# Mutating a nanobody against a histidine kinase

The target is a histidine kinase from Hyphomicrobiales, possibly just one domain of it. The site is mostly helical, a hydrophobic patch bordered by polar and charged residues.

Target sequence: MDMNTAPIFAPPDNPCELRGDHRPVDLVFLSRQTGGDRALEEEVLRLFAKQAAMLGDDLRTLTDNEQRKRQAHTLKGAARAIGAFGLADHALQIETEPDNPAPVTALLREVGTVRDYIASLLR

Starting nanobody: QVQLVESGGGLAQAGGSLRLSCAASGRTFSDFVNAWFRQPPGKEREFVAAGSFPAGRTYYADSVKGRFTISRDNAKNTVYLQMNSLKPEDTAVYYCAALMFVLAPRPDYAAYWGQGTQVTVSS

Co-folded model of the target and the binder:
Amino acid sequence: MDMNTAPIFAPPDNPCELRGDHRPVDLVFLSRQTGGDRALEEEVLRLFAKQAAMLGDDLRTLTDNEQRKRQAHTLKGAARAIGAFGLADHALQIETEPDNPAPVTALLREVGTVRDYIASLLR
Amino acid sequence: QVQLVESGGGLAQAGGSLRLSCAASGRTFSDFVNAWFRQPPGKEREFVAAGSFPAGRTYYADSVKGRFTISRDNAKNTVYLQMNSLKPEDTAVYYCAALMFVLAPRPDYAAYWGQGTQVTVSS
Repeated sequence: MDMNTAPIFAPPDNPCELRGDHRPVDLVFLSRQTGGDRALEEEVLRLFAKQAAMLGDDLRTLTDNEQRKRQAHTLKGAARAIGAFGLADHALQIETEPDNPAPVTALLREVGTVRDYIASLLR
Repeated sequence: QVQLVESGGGLAQAGGSLRLSCAASGRTFSDFVNAWFRQPPGKEREFVAAGSFPAGRTYYADSVKGRFTISRDNAKNTVYLQMNSLKPEDTAVYYCAALMFVLAPRPDYAAYWGQGTQVTVSS
């Protein structure tokens, strides 16, 4: 019996309600990364939600292109590591074009989507 | 913004002990995985130890397991690395880091770094 984490998470069937769209976090991928350790999955998701918000705010407010590129690179790597592949793609766009302001709005929206999804899973 | 300041480095004899400290200012370590890396002379920066605050999880490189202990004092916003049974191969510049992710503690996942403190272990 799981440590009572599965009933709190949105069940996998909730991704079916997102038909035609990717999930903000690929939970199958994350489960493989954690070896099925549900407590570790929760800790990783909780930390990432806080950190992604912080780094997203950095990307909105930083004016130095090298600092923006570095922060985007960091967020991209962390997002890929947990299965937030859509967010990682937005971070890659900023890393590649750090002087282009247009991708930041899309990234911040995806950070919000990822955070809301994680909050629904960890209720 | 987090600023990290290491202290406690110096010269030790083989078999001796040192305790490194990493004081954080600005924000607390609770939003990040707390980690130590080191860079031996002429080598790449390598992982030493990490701690995930809410989960109570600690991780160690195989080369230091059983000899080094990472700990944290939340009230002082300070992370420690207790280094016992020191060996000449422990000679390196030691860096404190605030990591986004514990599953693969890599330099690319560090949002913030300290300046480094030299540890030299003589035979």

All structures here are computed, and each mutation's effect is inferred from those predictions rather than measured. Numbering runs sequentially along each chain, with no antibody scheme.

Initially, the binder's CDR3 covers the patch around target V44, F48 and A78. CDR2 meets target D37 and E43, while CDR1 lies against target Q51 and M54. Each round mutates the best design so far, called the reference.

## Round 1: What do S to N at position 30, F to Y at 32, P to L at 54 and M to L at 100 do?

They are predicted to impair binding. In the reference, binder M100 rests against target F48, Q51, L55, T74 and A78. Leucine may fit there less well, but the variant cannot be placed reliably, so the cause is uncertain.

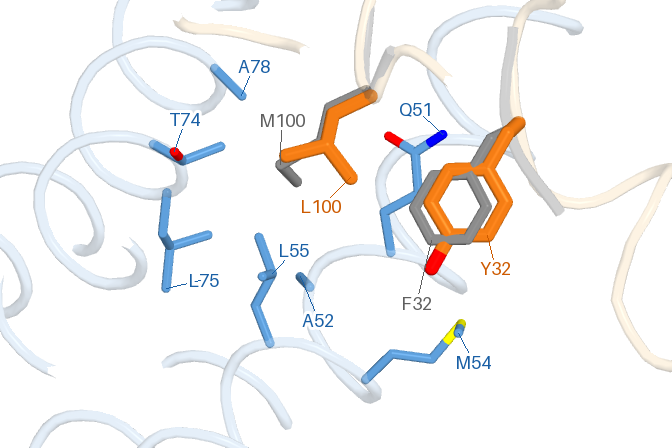
M to L at 100 and F to Y at 32 near target Q51, M54 and A78, with old side chains gray, new ones orange and target residues blue. In every panel, a dashed line is a polar contact in that particular model; the text follows the consensus of the predictions, so the two can differ.

## Round 2: How about F to V at position 101 and A to N at 104?

The pair comes out ahead in the prediction and becomes the reference. Binder F101 touches target V44, A81 and I82, whereas valine meets target A78 and I82. Position 104 makes no lasting contact either way, suggesting that the gain comes from a compact side chain suiting this patch.

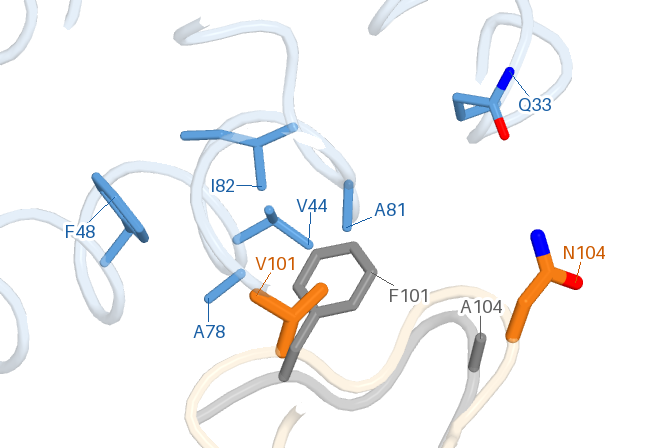
F to V at 101 and A to N at 104, with target V44, A78 and I82.

## Round 3: What follows from F to W at position 32, S to R at 52, M to V at 100 and V to L at 102?

The result is a poorer predicted binder. Binder R52 turns a hydrogen bond to target E43 into a salt bridge, but the shorter V100 loses target F48, L55 and L75. That lost hydrophobic packing may outweigh the added charge pairing.

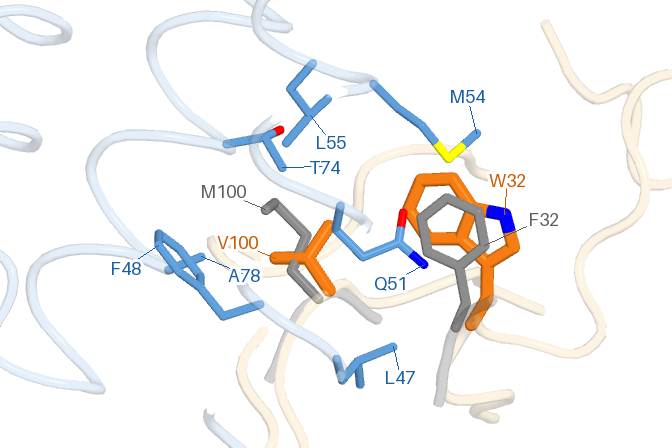
M to V at 100 and F to W at 32, with target F48, Q51 and L55.

## Round 4: What about F to W at position 53, A to S at 55, M to I at 100 and V to P at 102?

This set is predicted to be beneficial and is carried forward. Binder S55 adds a hydrogen bond to target E43, and I100 keeps most of methionine's contacts. P102 settles against target V44, perhaps stiffening the loop, while W53 makes no stable contact. No single mutation can be credited.

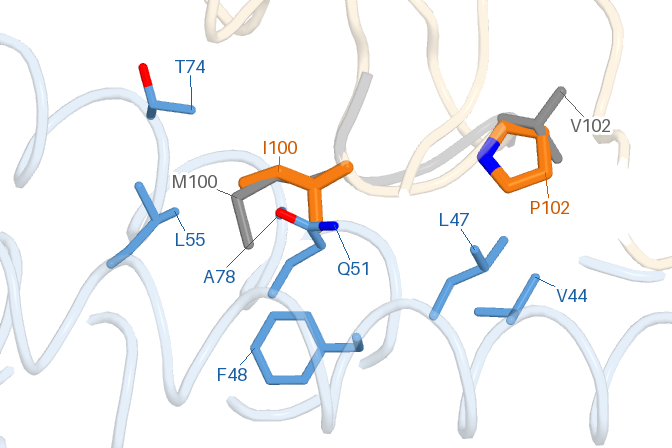
M to I at 100 and V to P at 102, with target V44, F48 and L55.

## Round 5: How do N to M at position 34, V to L at 101, P to V at 102 and Y to D at 109 fare?

They fall far behind in the prediction. Binder position 101 loses target V44 and F48, V102 only grazes the surface, and D109 gives up tyrosine's packing against target H73 and G77. Position 34 stays off the interface, so a looser CDR3 fit seems the likelier cause.

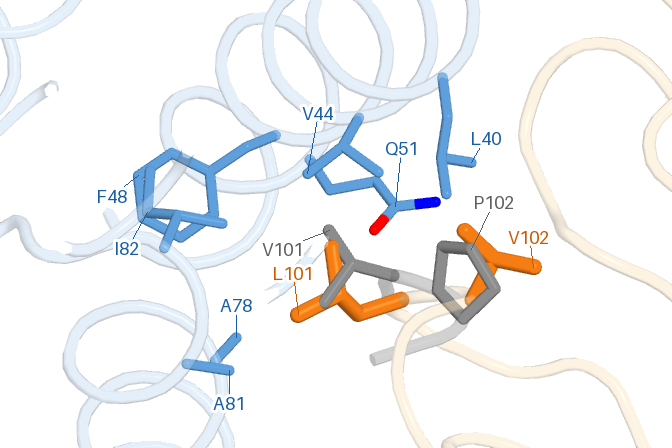
V to L at 101 and P to V at 102, with target V44, F48 and I82.

## Round 6: What happens with F to G at position 32, P to Y at 54, R to M at 57 and P to F at 102?

Predicted binding is much poorer, and no reliable pose emerges. Methionine cannot reproduce binder R57's salt bridges to target D37 and E43, and F102 may crowd target V44.

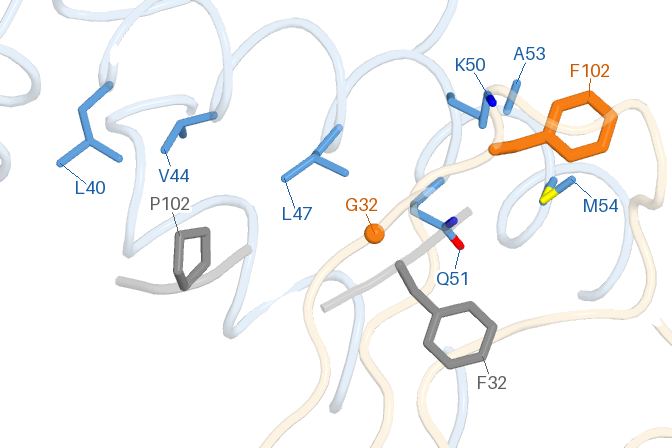
P to F at 102 and F to G at 32, overlaid on the reference pose near target V44 and Q51.

## Round 7: What comes of F to S at position 32, L to F at 99, P to L at 105 and Y to D at 109?

They are predicted to improve binding, and all are kept. Local contacts do not explain why, since the new side chains at most brush the target. Elsewhere, binder R27 gains a salt bridge to target D58, and L103 trades target T34 for Q33. D109, also present in round 5, is evidently tolerated here.

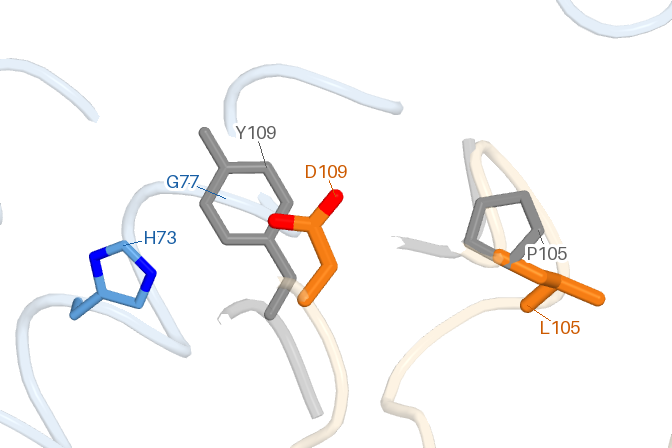
Y to D at 109 and P to L at 105, with target H73 and G77.

## Round 8: What do R to Y at position 27, D to I at 31, V to N at 33 and L to S at 103 change?

They are predicted to be strongly deleterious, leaving the pose unresolved. In the reference, binder R27 and D31 form salt bridges with target D58 and K50 respectively, and L103 contacts target Q33, V44 and A81. Removing both charges and a hydrophobic anchor may be too much at once.

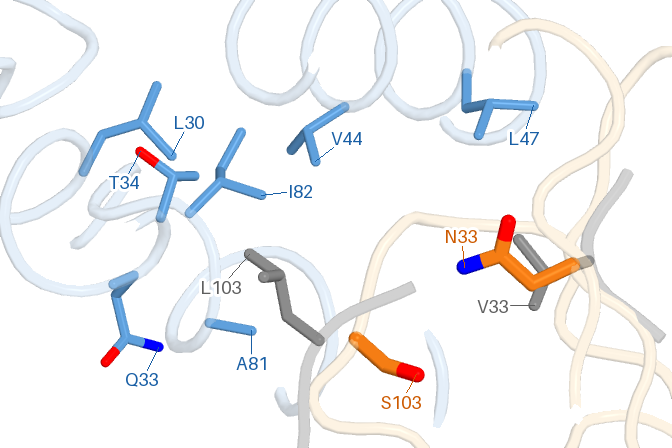
L to S at 103 and V to N at 33, overlaid on the reference pose near target V44, L47 and A81.

## Round 9: How about S to E at position 30, S to H at 52, R to V at 57 and I to T at 100?

The variant is a much poorer predicted binder, and its pose shifts. CDR2 loses its hydrogen bonds and salt bridges to the target's acidic edge. Binder T100 makes a backbone hydrogen bond to target Q51, probably a poor exchange for isoleucine's broad packing.

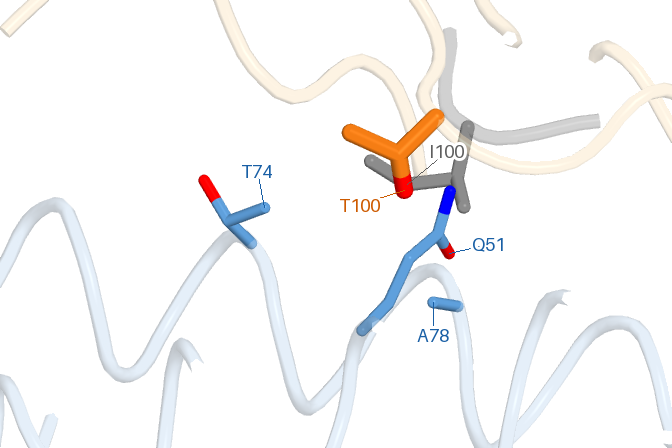
I to T at 100 near target Q51, T74 and A78, with the old binder overlaid on the new pose.

## Round 10: Where do V to F at position 33, R to Y at 57, V to Y at 101 and A to H at 111 lead?

They are predicted to impair binding severely, and the binder's placement is uncertain. Plausible causes are the loss of R57's charge and a bulky tyrosine where V101 fits against target V44, F48 and I82.

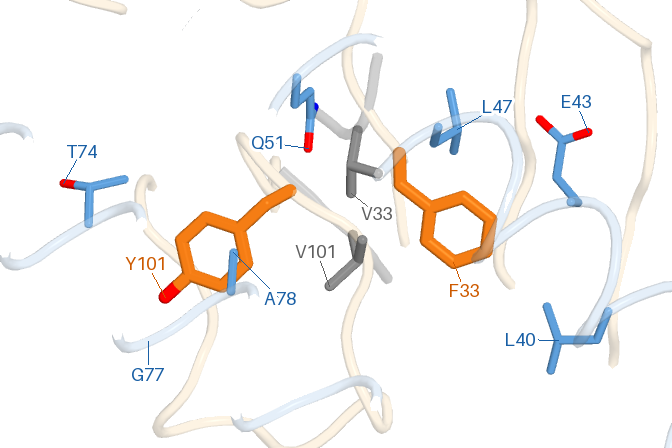
V to Y at 101 and V to F at 33, with target L47, Q51 and A78.

## Round 11: What about W to F at position 53 and V to P at 101?

The pair comes out far behind in the prediction, without a dependable pose. Binder W53 only skims target E43 and L47, and earlier references carry phenylalanine there. Suspicion therefore falls on P101, which may distort the loop over the hydrophobic patch.

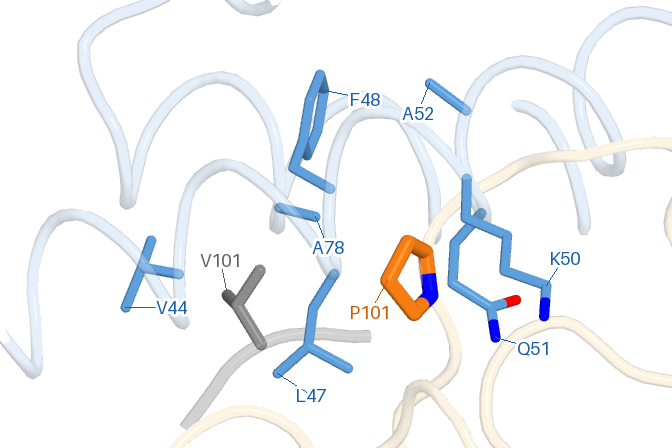
V to P at 101, overlaid on the reference pose near target V44 and F48.

## Round 12: How do D to I at position 31, R to Y at 57, L to F at 103 and Y to H at 112 fare?

Predicted binding drops sharply, and no trustworthy pose is found. The binder gives up the charges that pair with target K50, D37 and E43, and F103 may be too large for leucine's place beside target V44 and A81.

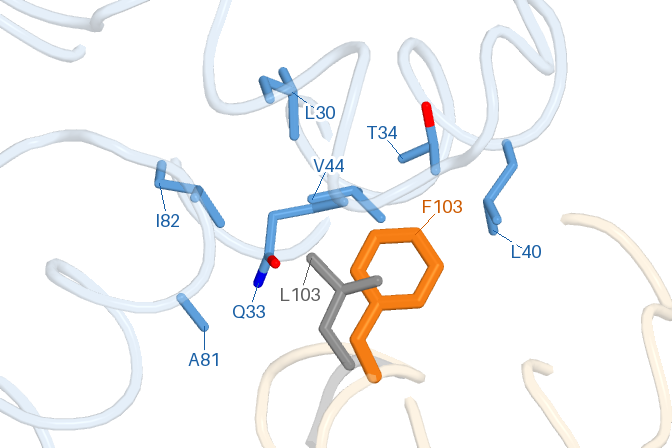
L to F at 103, overlaid on the reference pose near target Q33, V44 and A81.

## Round 13: What follows from F to W at position 29, S to N at 30, N to M at 34 and Y to T at 112?

This is a better predicted binder and becomes the reference. The old residues touch the target faintly at most, the new ones make no persistent contact, and binder L103 loses target Q33. The contacts leave the gain unexplained.

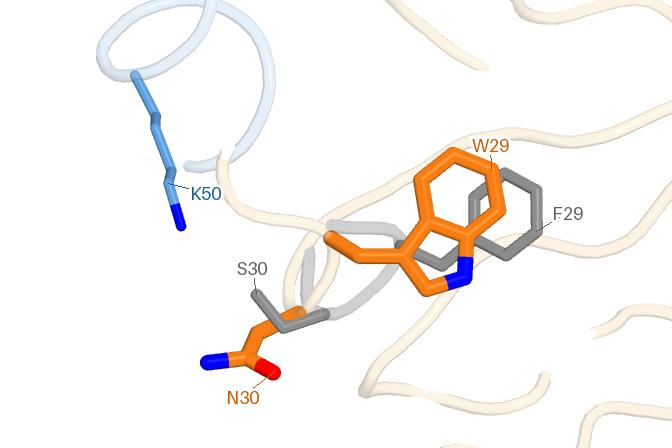
F to W at 29 and S to N at 30, with target K50.

## Round 14: What do R to K at position 27, Y to R at 59, L to Y at 103 and D to Q at 109 do?

They are predicted to be deleterious. Binder Y103 adds a hydrogen bond to the backbone of target A81, but K27 lacks the salt bridge to target D58, and V101 loses target V44 and I82. The larger ring may be displacing its neighbor.

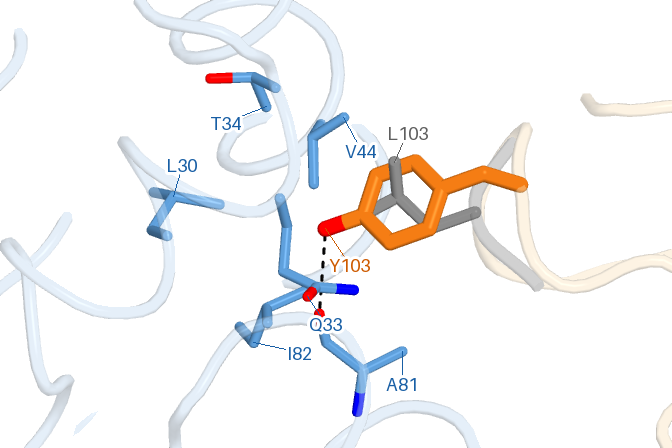
L to Y at 103, with target Q33, V44 and A81.

## Round 15: What happens with R to M at position 27, T to L at 28, S to T at 52 and D to F at 108?

The variant lands far behind in the prediction, with a shifted pose. Binder T52 retains the hydrogen bond to target E43. The likelier costs are losing R27's salt bridge to target D58 and D108's hydrogen bonds to target H73.

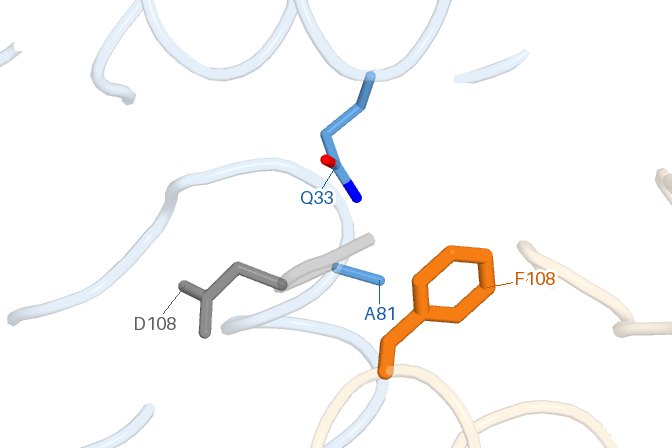
D to F at 108 with target Q33 and A81, the old binder overlaid on the new pose.

## Round 16: How about D to Y at position 31, S to K at 55, L to S at 103 and D to S at 108?

They are predicted to impair binding greatly, and the nanobody docks differently. Binder position 31 moves from target K50 to Q33 and A81. Positions 55, 103 and 108 also lose their partners, suggesting that these residues together help set the orientation.

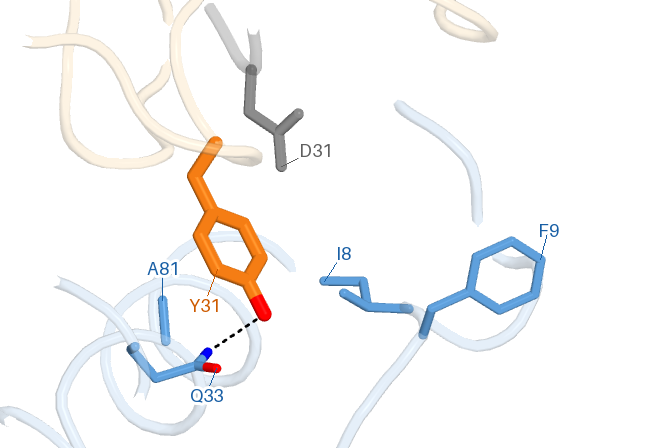
D to Y at 31 near target Q33 and A81, with the old binder overlaid on the new pose.

## Round 17: What comes of D to N at position 31, S to A at 32, S to T at 52 and L to Y at 103?

They give a much poorer predicted binder. The pose shifts, and binder T52 loses target E43. Y103 again bonds to the backbone of target A81 while V101 loses packing, here against target V44 and F48, which supports the idea that tyrosine unsettles the loop.

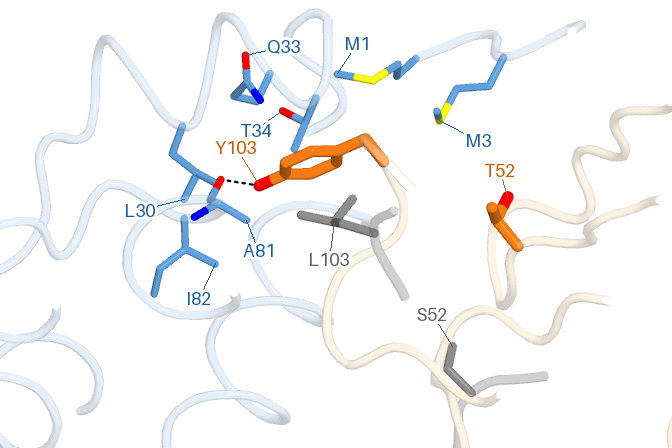
L to Y at 103 and S to T at 52, with target Q33, A81 and I82.

## The resulting design

The best design is that of round 13, which also carries the mutations from rounds 2, 4 and 7. It is a far better predicted binder than the start, with a confidently modelled interface.

Final sequence: QVQLVESGGGLAQAGGSLRLSCAASGRTWNDSVMAWFRQPPGKEREFVAAGSWPSGRTYYADSVKGRFTISRDNAKNTVYLQMNSLKPEDTAVYYCAAFIVPLNLRPDDAATWGQGTQVTVSS

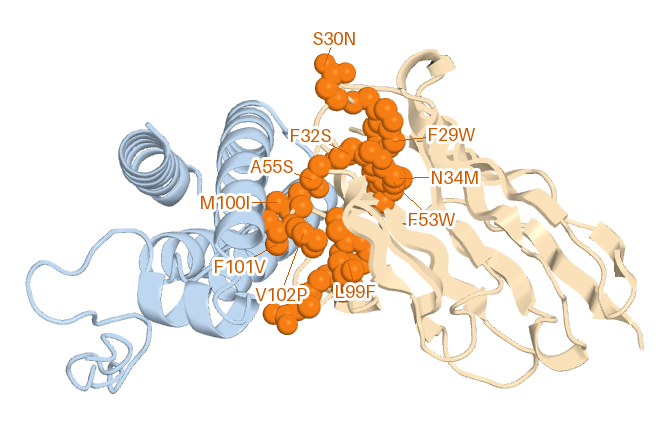
The final complex, with the target pale blue, the binder pale orange and side chains that differ from the start as orange spheres.

## What this target wants from a binder

The predictions favor aliphatic CDR3 side chains on the hydrophobic patch: binder I100 against target F48, L55 and A78, V101 against target V44, F48 and I82, P102 against target V44 and L47, and L103 against target V44 and A81.

Around that core, they favor complementary polar groups. Binder R57 pairs with target D37 and E43, and the small hydroxyl side chains of S52 and S55 also bond to target E43. Binder R27 pairs with target D58, D31 lies against target K50, and D108 hydrogen-bonds to target H73.

Because the mutations come in groups, single-position lessons remain inferences. Still, the predictions argue against removing those charges, shrinking position 100, putting a larger residue or proline at 101, or replacing L103 with serine or an aromatic ring.